The target is HTH_XRE from Clostridioides difficile.

Target sequence: MVIYSIYYYVIIYYVLSSIYIVFGTYFRYYIIKKVAIKLLDIQINKLLENQNKTRYWLAKQIGMTHQNLTKLANNNTNSIKFDSLEKICMALKCSPNELFGWEQDK

Starting nanobody, numbered sequentially: QVQLVESGGGLVQVGGSLRLSCVVSGSTADDGYLGWYRQAPGKRREMVADIDVNGNAEYAGSVKGRFTISRDNAKKTSYLQMNNVKPEDTGVYYCRLEDDGIYWGQGTQVTVSS

Folding the sequences together gives this model.
């Protein structure tokens, strides 16, 4: 009777400890993934849609090629020239934060 | 009235090829962007390729090297050459015109079978 109780508690403790480790590891991974830096999420398509404008219109406003603007709008580039950044923000009447998707949570 | 008419969709085997065509009619800017988008069941419509009047094209990463977009400005027609197709290429393919507005075709089904 006492021996069965000891084995039972040892098994439950080992199972709960394993579950705790698994949940703790998963929760930690989830938090790291959620806090992982989203350095840039270019918002050109959203900003254009909100103003009922098109990439065609924007390219003409700022003198950018279709290919370069489309790559930028689809987050398919690693860089933007400062001149282009300035022209885009002026044409879309937005801040760099709005362009880069760096608006903080409420 | 702007109209976009797709053709060339259908069934294609994995690794095969298919060519889609889109004829644009109506009052449009001659230098608008022509493109192809697709939508798989349960997914959002996504860009596949588009091309400006000068032939400068941009592709989704998933189709780069396999698909080629082209246009014939005299015929107001865009083409999507789909090579080495994969099961994930299955979906409804929409022709798109972008100038001062955005215009869509009705779509053509492409089904990739093994």
């Amino acid at each position: 009777m006492v021996i069965y109780s000891i084995y039972y508690y040892v098994i439950i403790y080992y199972v709960l400890s394993s579950i705790y480790i698994v949940f703790g590891t998963y929760f930690r991974y989830y938090i790291i993934k959620k806090v992982a830096i989203k350095l840039l999420d270019i918002q050109i398509n959203k900003l254009l849609e909100n103003q009922n404008k098109t990439r065609y219109w924007l390219a003409k406003q700022i003198g950018m090629t279709h290919q370069n603007l489309t790559k930028l709008a689809n987050n398919n580039t690693n860089s933007i020239k400062f001149d282009s950044l300035e022209k885009i923000c002026m044409a879309l009447k937005c801040s760099p934060n709005e362009l880069f998707g760096w608006e903080q949570d409420k | 009235q702007v109209q976009l008419v797709e053709s060339g969709g259908g069934l294609v085997q994995v690794g095969g090829s298919l060519r889609l065509s889109c004829v644009v009619s109506g009052s449009t800017a001659d230098d608008g962007y022509l493109g192809w988008y697709r939508q798989a069941p349960g997914k959002r419509r996504e860009m596949v390729a588009d091309i400006d009047v000068n032939g400068n094209a941009e592709y989704a990463g998933s189709v780069k090297g396999r698909f080629t977009i082209s246009r014939d400005n005299a015929k107001k027609t865009s083409y999507l050459q789909m090579n080495n197709v994969k099961p994930e290429d299955t979906g409804v393919y929409y022709c798109r015109l972008e100038d001062d507005g955005i215009y869509w075709g009705q779509g053509t089904q492409v089904t990739v079978s093994s």

All structures here are computed, and each mutation's effect is inferred from the modelled interface rather than measured.

What does Asn56Tyr do in the binder's CDR2?

Prediction: The mutant is more likely to bind, by the model, and becomes the current lead. Asparagine made a backbone hydrogen bond with target His66; tyrosine instead hydrogen-bonds to and rests against target Gln67. Its broad ring and hydroxyl probably outweigh the packing that binder Glu58 loses on target Thr70 and Lys71.

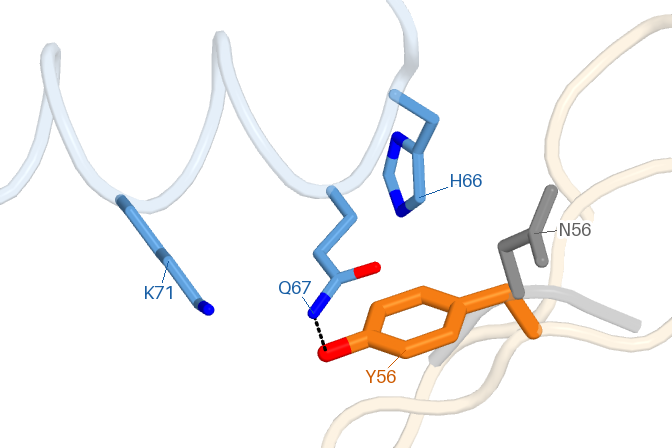
Binder Asn56Tyr beside target His66, Gln67 and Lys71, with the old side chain gray, the new one orange and target residues blue. Only one of the repeated predictions is pictured each time, with dashes for its possible hydrogen bonds; only those that persist from model to model count as bonds in the text.

How does Asp31Glu in CDR1 fare?

Prediction: It scores far below the current lead. Aspartate packed against and hydrogen-bonded to target Tyr56, and formed a salt bridge with target Lys60. With glutamate, the model finds no reliable placement for the binder. The charge is the same, so the extra length may be at fault.

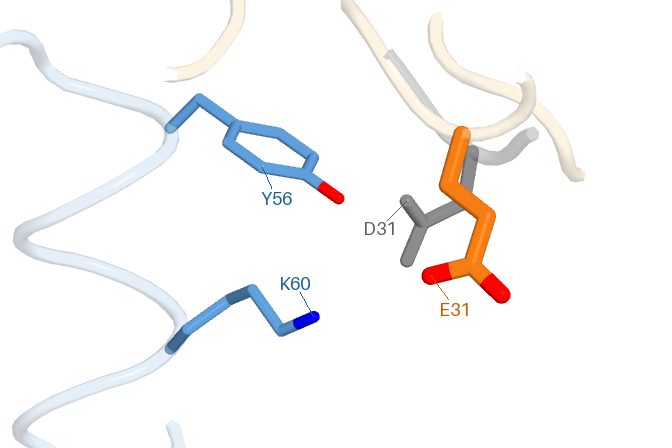
Binder Asp31Glu with target Tyr56 and Lys60.

What follows from pairing Asp99Thr with Gly101Arg in CDR3?

Prediction: Predicted binding is improved, and both mutations are kept. Threonine preserves aspartate's backbone hydrogen bond with target Thr54 and its packing on target Tyr56. Arginine, like glycine, only grazes Thr54. Binder Glu58 regains contact with target Thr70, but the contacts do not reveal which mutation helps.

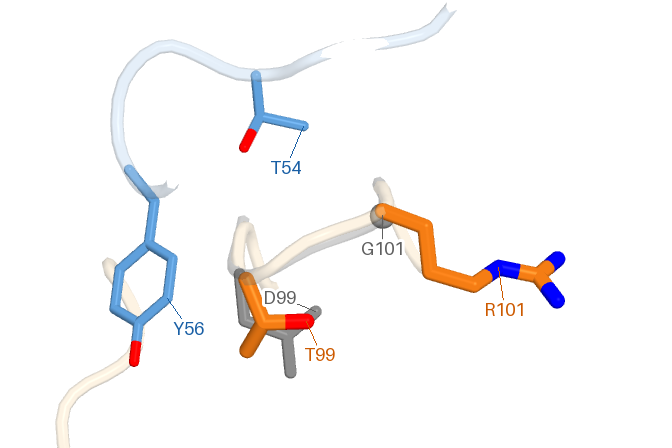
Binder Asp99Thr and Gly101Arg with target Thr54 and Tyr56.

What is the effect of Asp52Asn in CDR2?

Prediction: The calculation strongly disfavors it. Aspartate lay against target His66, whereas the mutant has no dependable docked position. Asparagine is nearly the same size but neutral, with a hydrogen-bond donor replacing an acceptor. The old contact does not explain so large an effect.

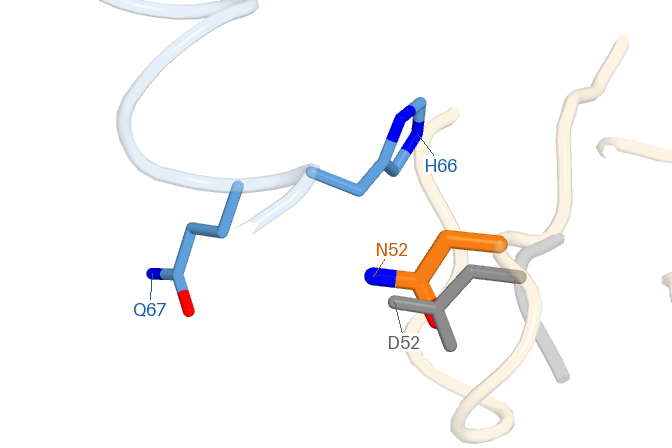
Binder Asp52Asn, overlaid on the earlier design's pose, with target His66 and Gln67.

How does the binder's Tyr56Leu compare with the current lead?

Prediction: It is less likely to bind, by the model. In the current lead, tyrosine presses against target His66 and Gln67; leucine scarcely reaches either. Binder Glu58 picks up contact with target Lys71, but this apparently cannot replace the long, flat ring.

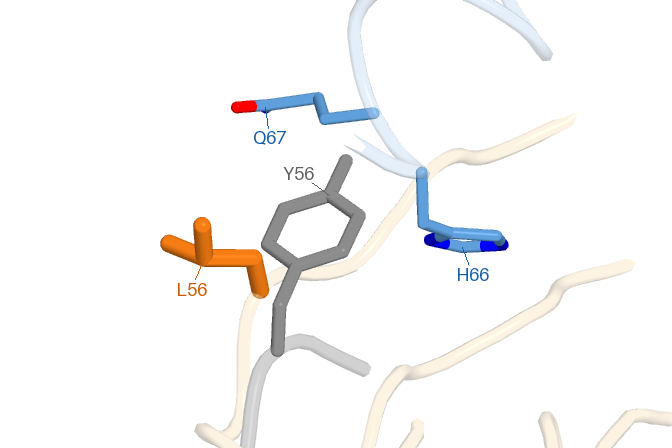
Binder Tyr56Leu with target His66 and Gln67.

What happens when Asp52Leu in CDR2 accompanies Arg101His in CDR3?

Prediction: The calculation favors this mutant, which becomes the current lead. Leucine extends aspartate's packing on target His66 to Gln67, while histidine remains as marginal to target Thr54 as arginine was. Binder Tyr33 gains a hydrogen bond to His66, binder Asn54 gains one to Gln67, and binder Tyr56 now meets target Lys71. Binder Asp31 loses its salt bridge with target Lys60. A nonpolar side chain may settle CDR2 against this helix, though neither mutation is tested alone.

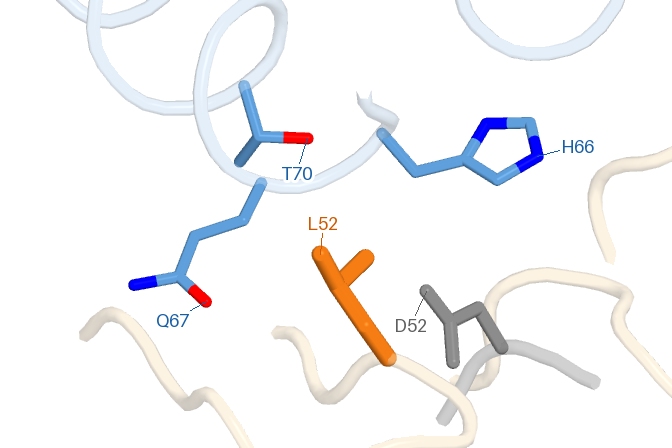
Binder Asp52Leu with target His66, Gln67 and Thr70.

What does Gly32Met do in CDR1?

Prediction: Predicted binding is sharply reduced. Glycine only brushed target Tyr56, and methionine packs against both that residue and target His66. However, binder Glu98 loses its hydrogen bond to the target Tyr56 backbone. The added bulk may displace its neighbors, or the loop may need glycine's flexibility.

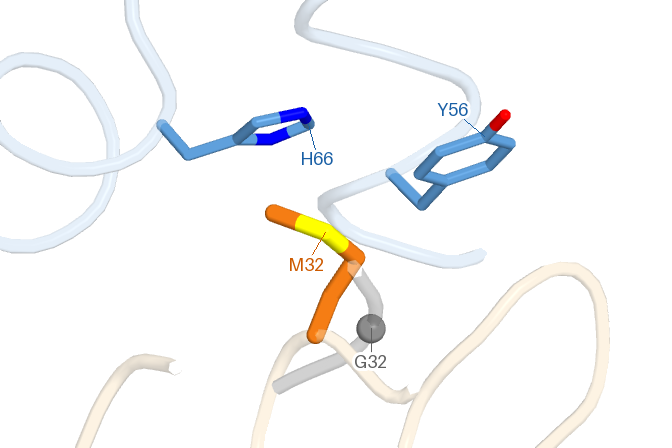
Binder Gly32Met with target Tyr56 and His66.

Where does Asp100Ser in CDR3 leave the design?

Prediction: It scores below the current lead. Both aspartate and serine merely skim target Thr54, Tyr56 and Trp57, so the contacts offer no explanation. The negative charge or an influence on loop shape could matter.

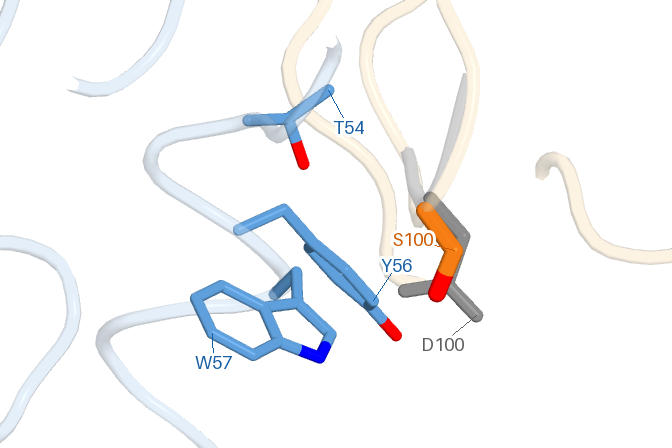
Binder Asp100Ser with target Thr54, Tyr56 and Trp57.

How do Ala29Leu in CDR1 and Asp50Asn in CDR2 fare together?

Prediction: The mutant is much less likely to bind, by the model. Alanine grazed target Tyr56, and leucine finds no consistent partner. Asparagine gives up aspartate's salt bridge with target Arg55. Binder Glu98 also loses its bridge to Arg55, and binder Glu58 its packing on target Asn74. In return, binder Asp31 recovers target Lys60, binder Tyr56 meets target Thr70, and binder Arg96 no longer sits close to the like-charged Arg55. The lost charge pairing around Arg55 is a plausible cause, but Ala29Leu may contribute.

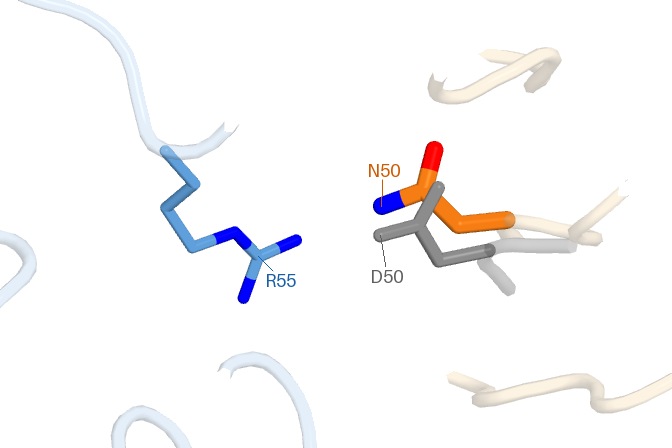
Binder Asp50Asn with target Arg55.

What comes of combining Asp31Val in CDR1 with Glu58Asp in CDR2?

Prediction: The pair is heavily disfavored by the calculation. Valine loses aspartate's hydrogen bond and packing with target Tyr56. At position 58, the shorter acid keeps glutamate's hydrogen bonds to target Asn74 and Asn76 but no longer packs on Asn74. Either loss could matter, though the earlier Asp31Glu result also suggests that position 31 is sensitive.

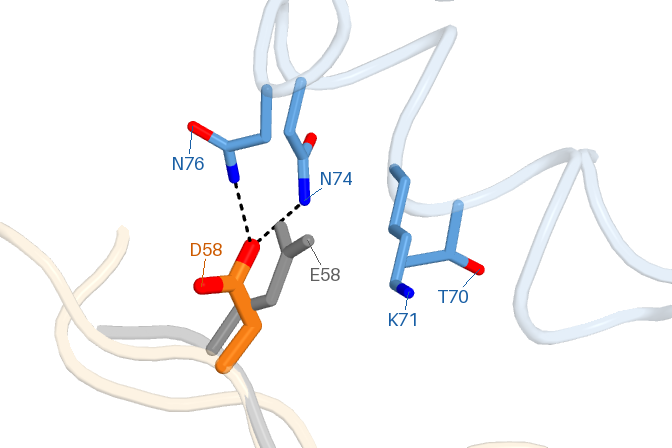
Binder Glu58Asp with target Thr70, Lys71, Asn74 and Asn76.

What is the effect of the binder's Tyr56Gln?

Prediction: It scores far below the current lead. Tyrosine spanned target Gln67 and Lys71; glutamine packs only on Gln67, adding a hydrogen bond there. Binder Asn54 loses its own bond to Gln67, and binder Glu58 loses its bond and packing with target Asn74. With asparagine and leucine also trailing tyrosine, the aromatic ring appears to be what suits this surface.

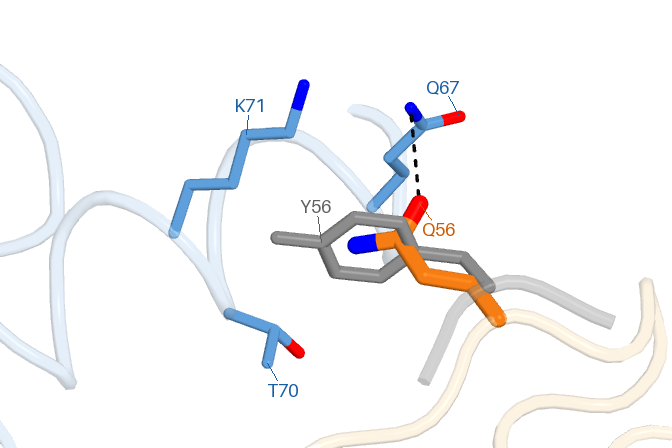
Binder Tyr56Gln with target Gln67, Thr70 and Lys71.

How does Asp50Glu in CDR2 compare?

Prediction: Predicted binding is improved, and the mutation joins the current lead. Both acids form a salt bridge with target Arg55, so the contacts alone do not account for the gain. Glutamate's extra methylene may let its carboxylate meet the arginine at a better distance or angle.

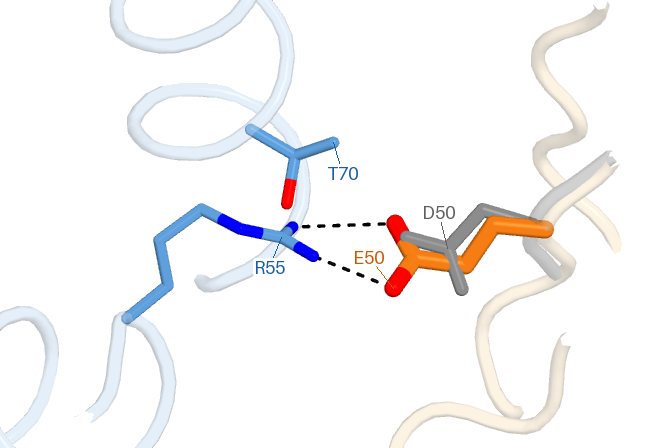
Binder Asp50Glu with target Arg55 and Thr70.

What happens with Leu52Asn in CDR2 plus Arg96Leu in CDR3?

Prediction: The model makes binding far less likely. Leucine 52 packed on target His66 and Gln67, while Arg96 sat near the positive charge of target Arg55. Removing that possible repulsion might seem useful, yet the mutant cannot be placed with confidence. Asparagine at 52 already fared badly alone, so the effect of Arg96Leu remains unknown.

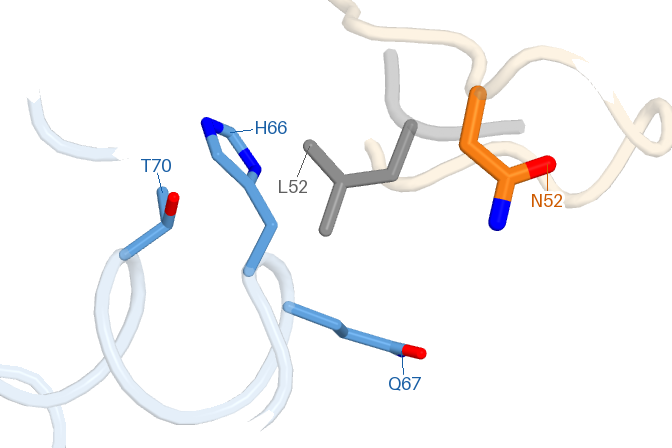
Binder Leu52Asn with target His66, Gln67 and Thr70.

What does Tyr33Gln do in CDR1?

Prediction: Predicted binding is greatly reduced. Tyrosine lay against target Arg55, Tyr56 and His66 and hydrogen-bonded to His66. Glutamine offers only a hydrogen bond to Arg55, while binder Glu50 gains one to target Asn74. These polar contacts seem a poor exchange for a ring that links two target helices.

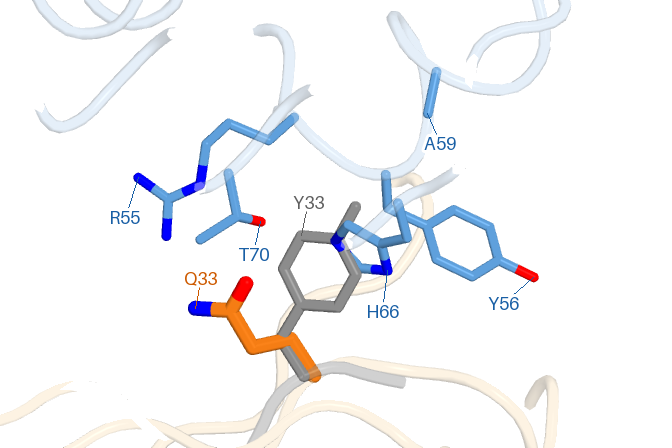
Binder Tyr33Gln with target Arg55, Tyr56, Ala59, His66 and Thr70.

How does Tyr33Pro in CDR1 fare alongside Asp100Val in CDR3?

Prediction: The mutant scores far below the current lead, and no trustworthy binding arrangement emerges. Proline removes the ring that engaged target Arg55, Tyr56 and His66, and it constrains the backbone. Valine replaces an acid at the fringe of target Thr54, Tyr56 and Trp57. Other substitutions at each position were unfavorable alone, so both may contribute.

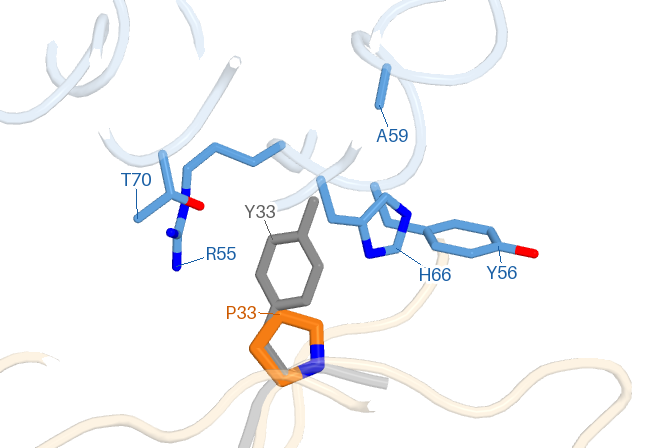
Binder Tyr33Pro with target Arg55, Tyr56, Ala59, His66 and Thr70.

What follows from Glu58Ser in CDR2 with Thr99Phe in CDR3?

Prediction: The calculation disfavors the pair. Serine, probably too short, loses glutamate's contacts with target Asn74 and Asn76. Phenylalanine keeps threonine's backbone hydrogen bond with target Thr54 and its packing on target Tyr56. However, binder Glu98 loses its bond to that tyrosine's backbone, and binder Ile102 slips off Thr54. Either mutation could be responsible.

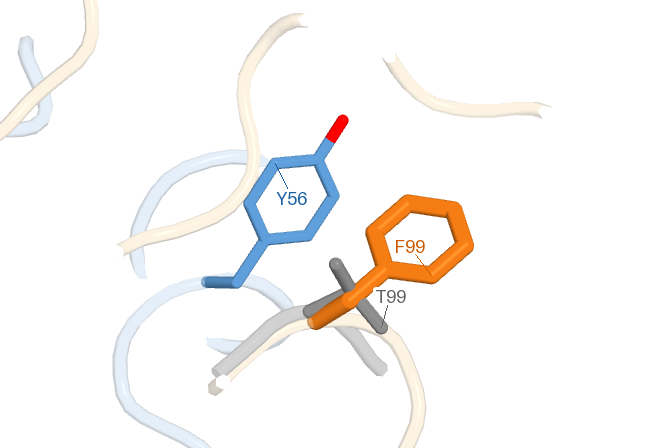
Binder Thr99Phe with target Tyr56.

The best design overall is the lead reached with Asp50Glu, which also carries Asp52Leu, Asn56Tyr, Asp99Thr and Gly101His. It scores far above the starting nanobody, and its interface is predicted with confidence.

Final sequence: QVQLVESGGGLVQVGGSLRLSCVVSGSTADDGYLGWYRQAPGKRREMVAEILVNGYAEYAGSVKGRFTISRDNAKKTSYLQMNNVKPEDTGVYYCRLETDHIYWGQGTQVTVSS

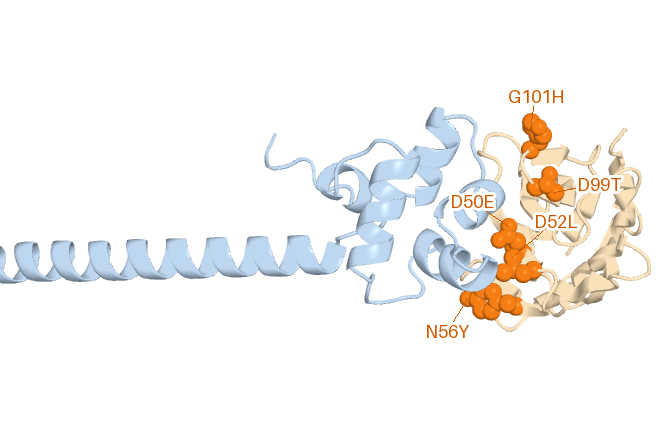
The whole final complex, with the target pale blue, the binder pale orange and side chains that differ from the start as orange spheres.

Against this target, the predictions favor acids around its Arg55: binder Glu50, preferred to aspartate, and binder Glu98, which also hydrogen-bonds to the target backbone. They favor binder Tyr33 lying across target Arg55, Tyr56 and His66, with a short acid at binder position 31 and glycine at 32. Along the target's His66 to Asn76 stretch, they favor a CDR2 with nonpolar Leu52, hydrogen-bonding Asn54, aromatic Tyr56 and the long acid Glu58. In CDR3, Thr99 and Ile102 meet target Thr54, and Asp100 is worth keeping despite its light contact. The support for Leu52, Glu58 and Thr99 comes only from paired mutations.

The predictions argue against asparagine at binder position 52, a longer acid at 31, bulk at 32, replacing the tyrosine at 33 or 56, and, less certainly, removing the charge at 50.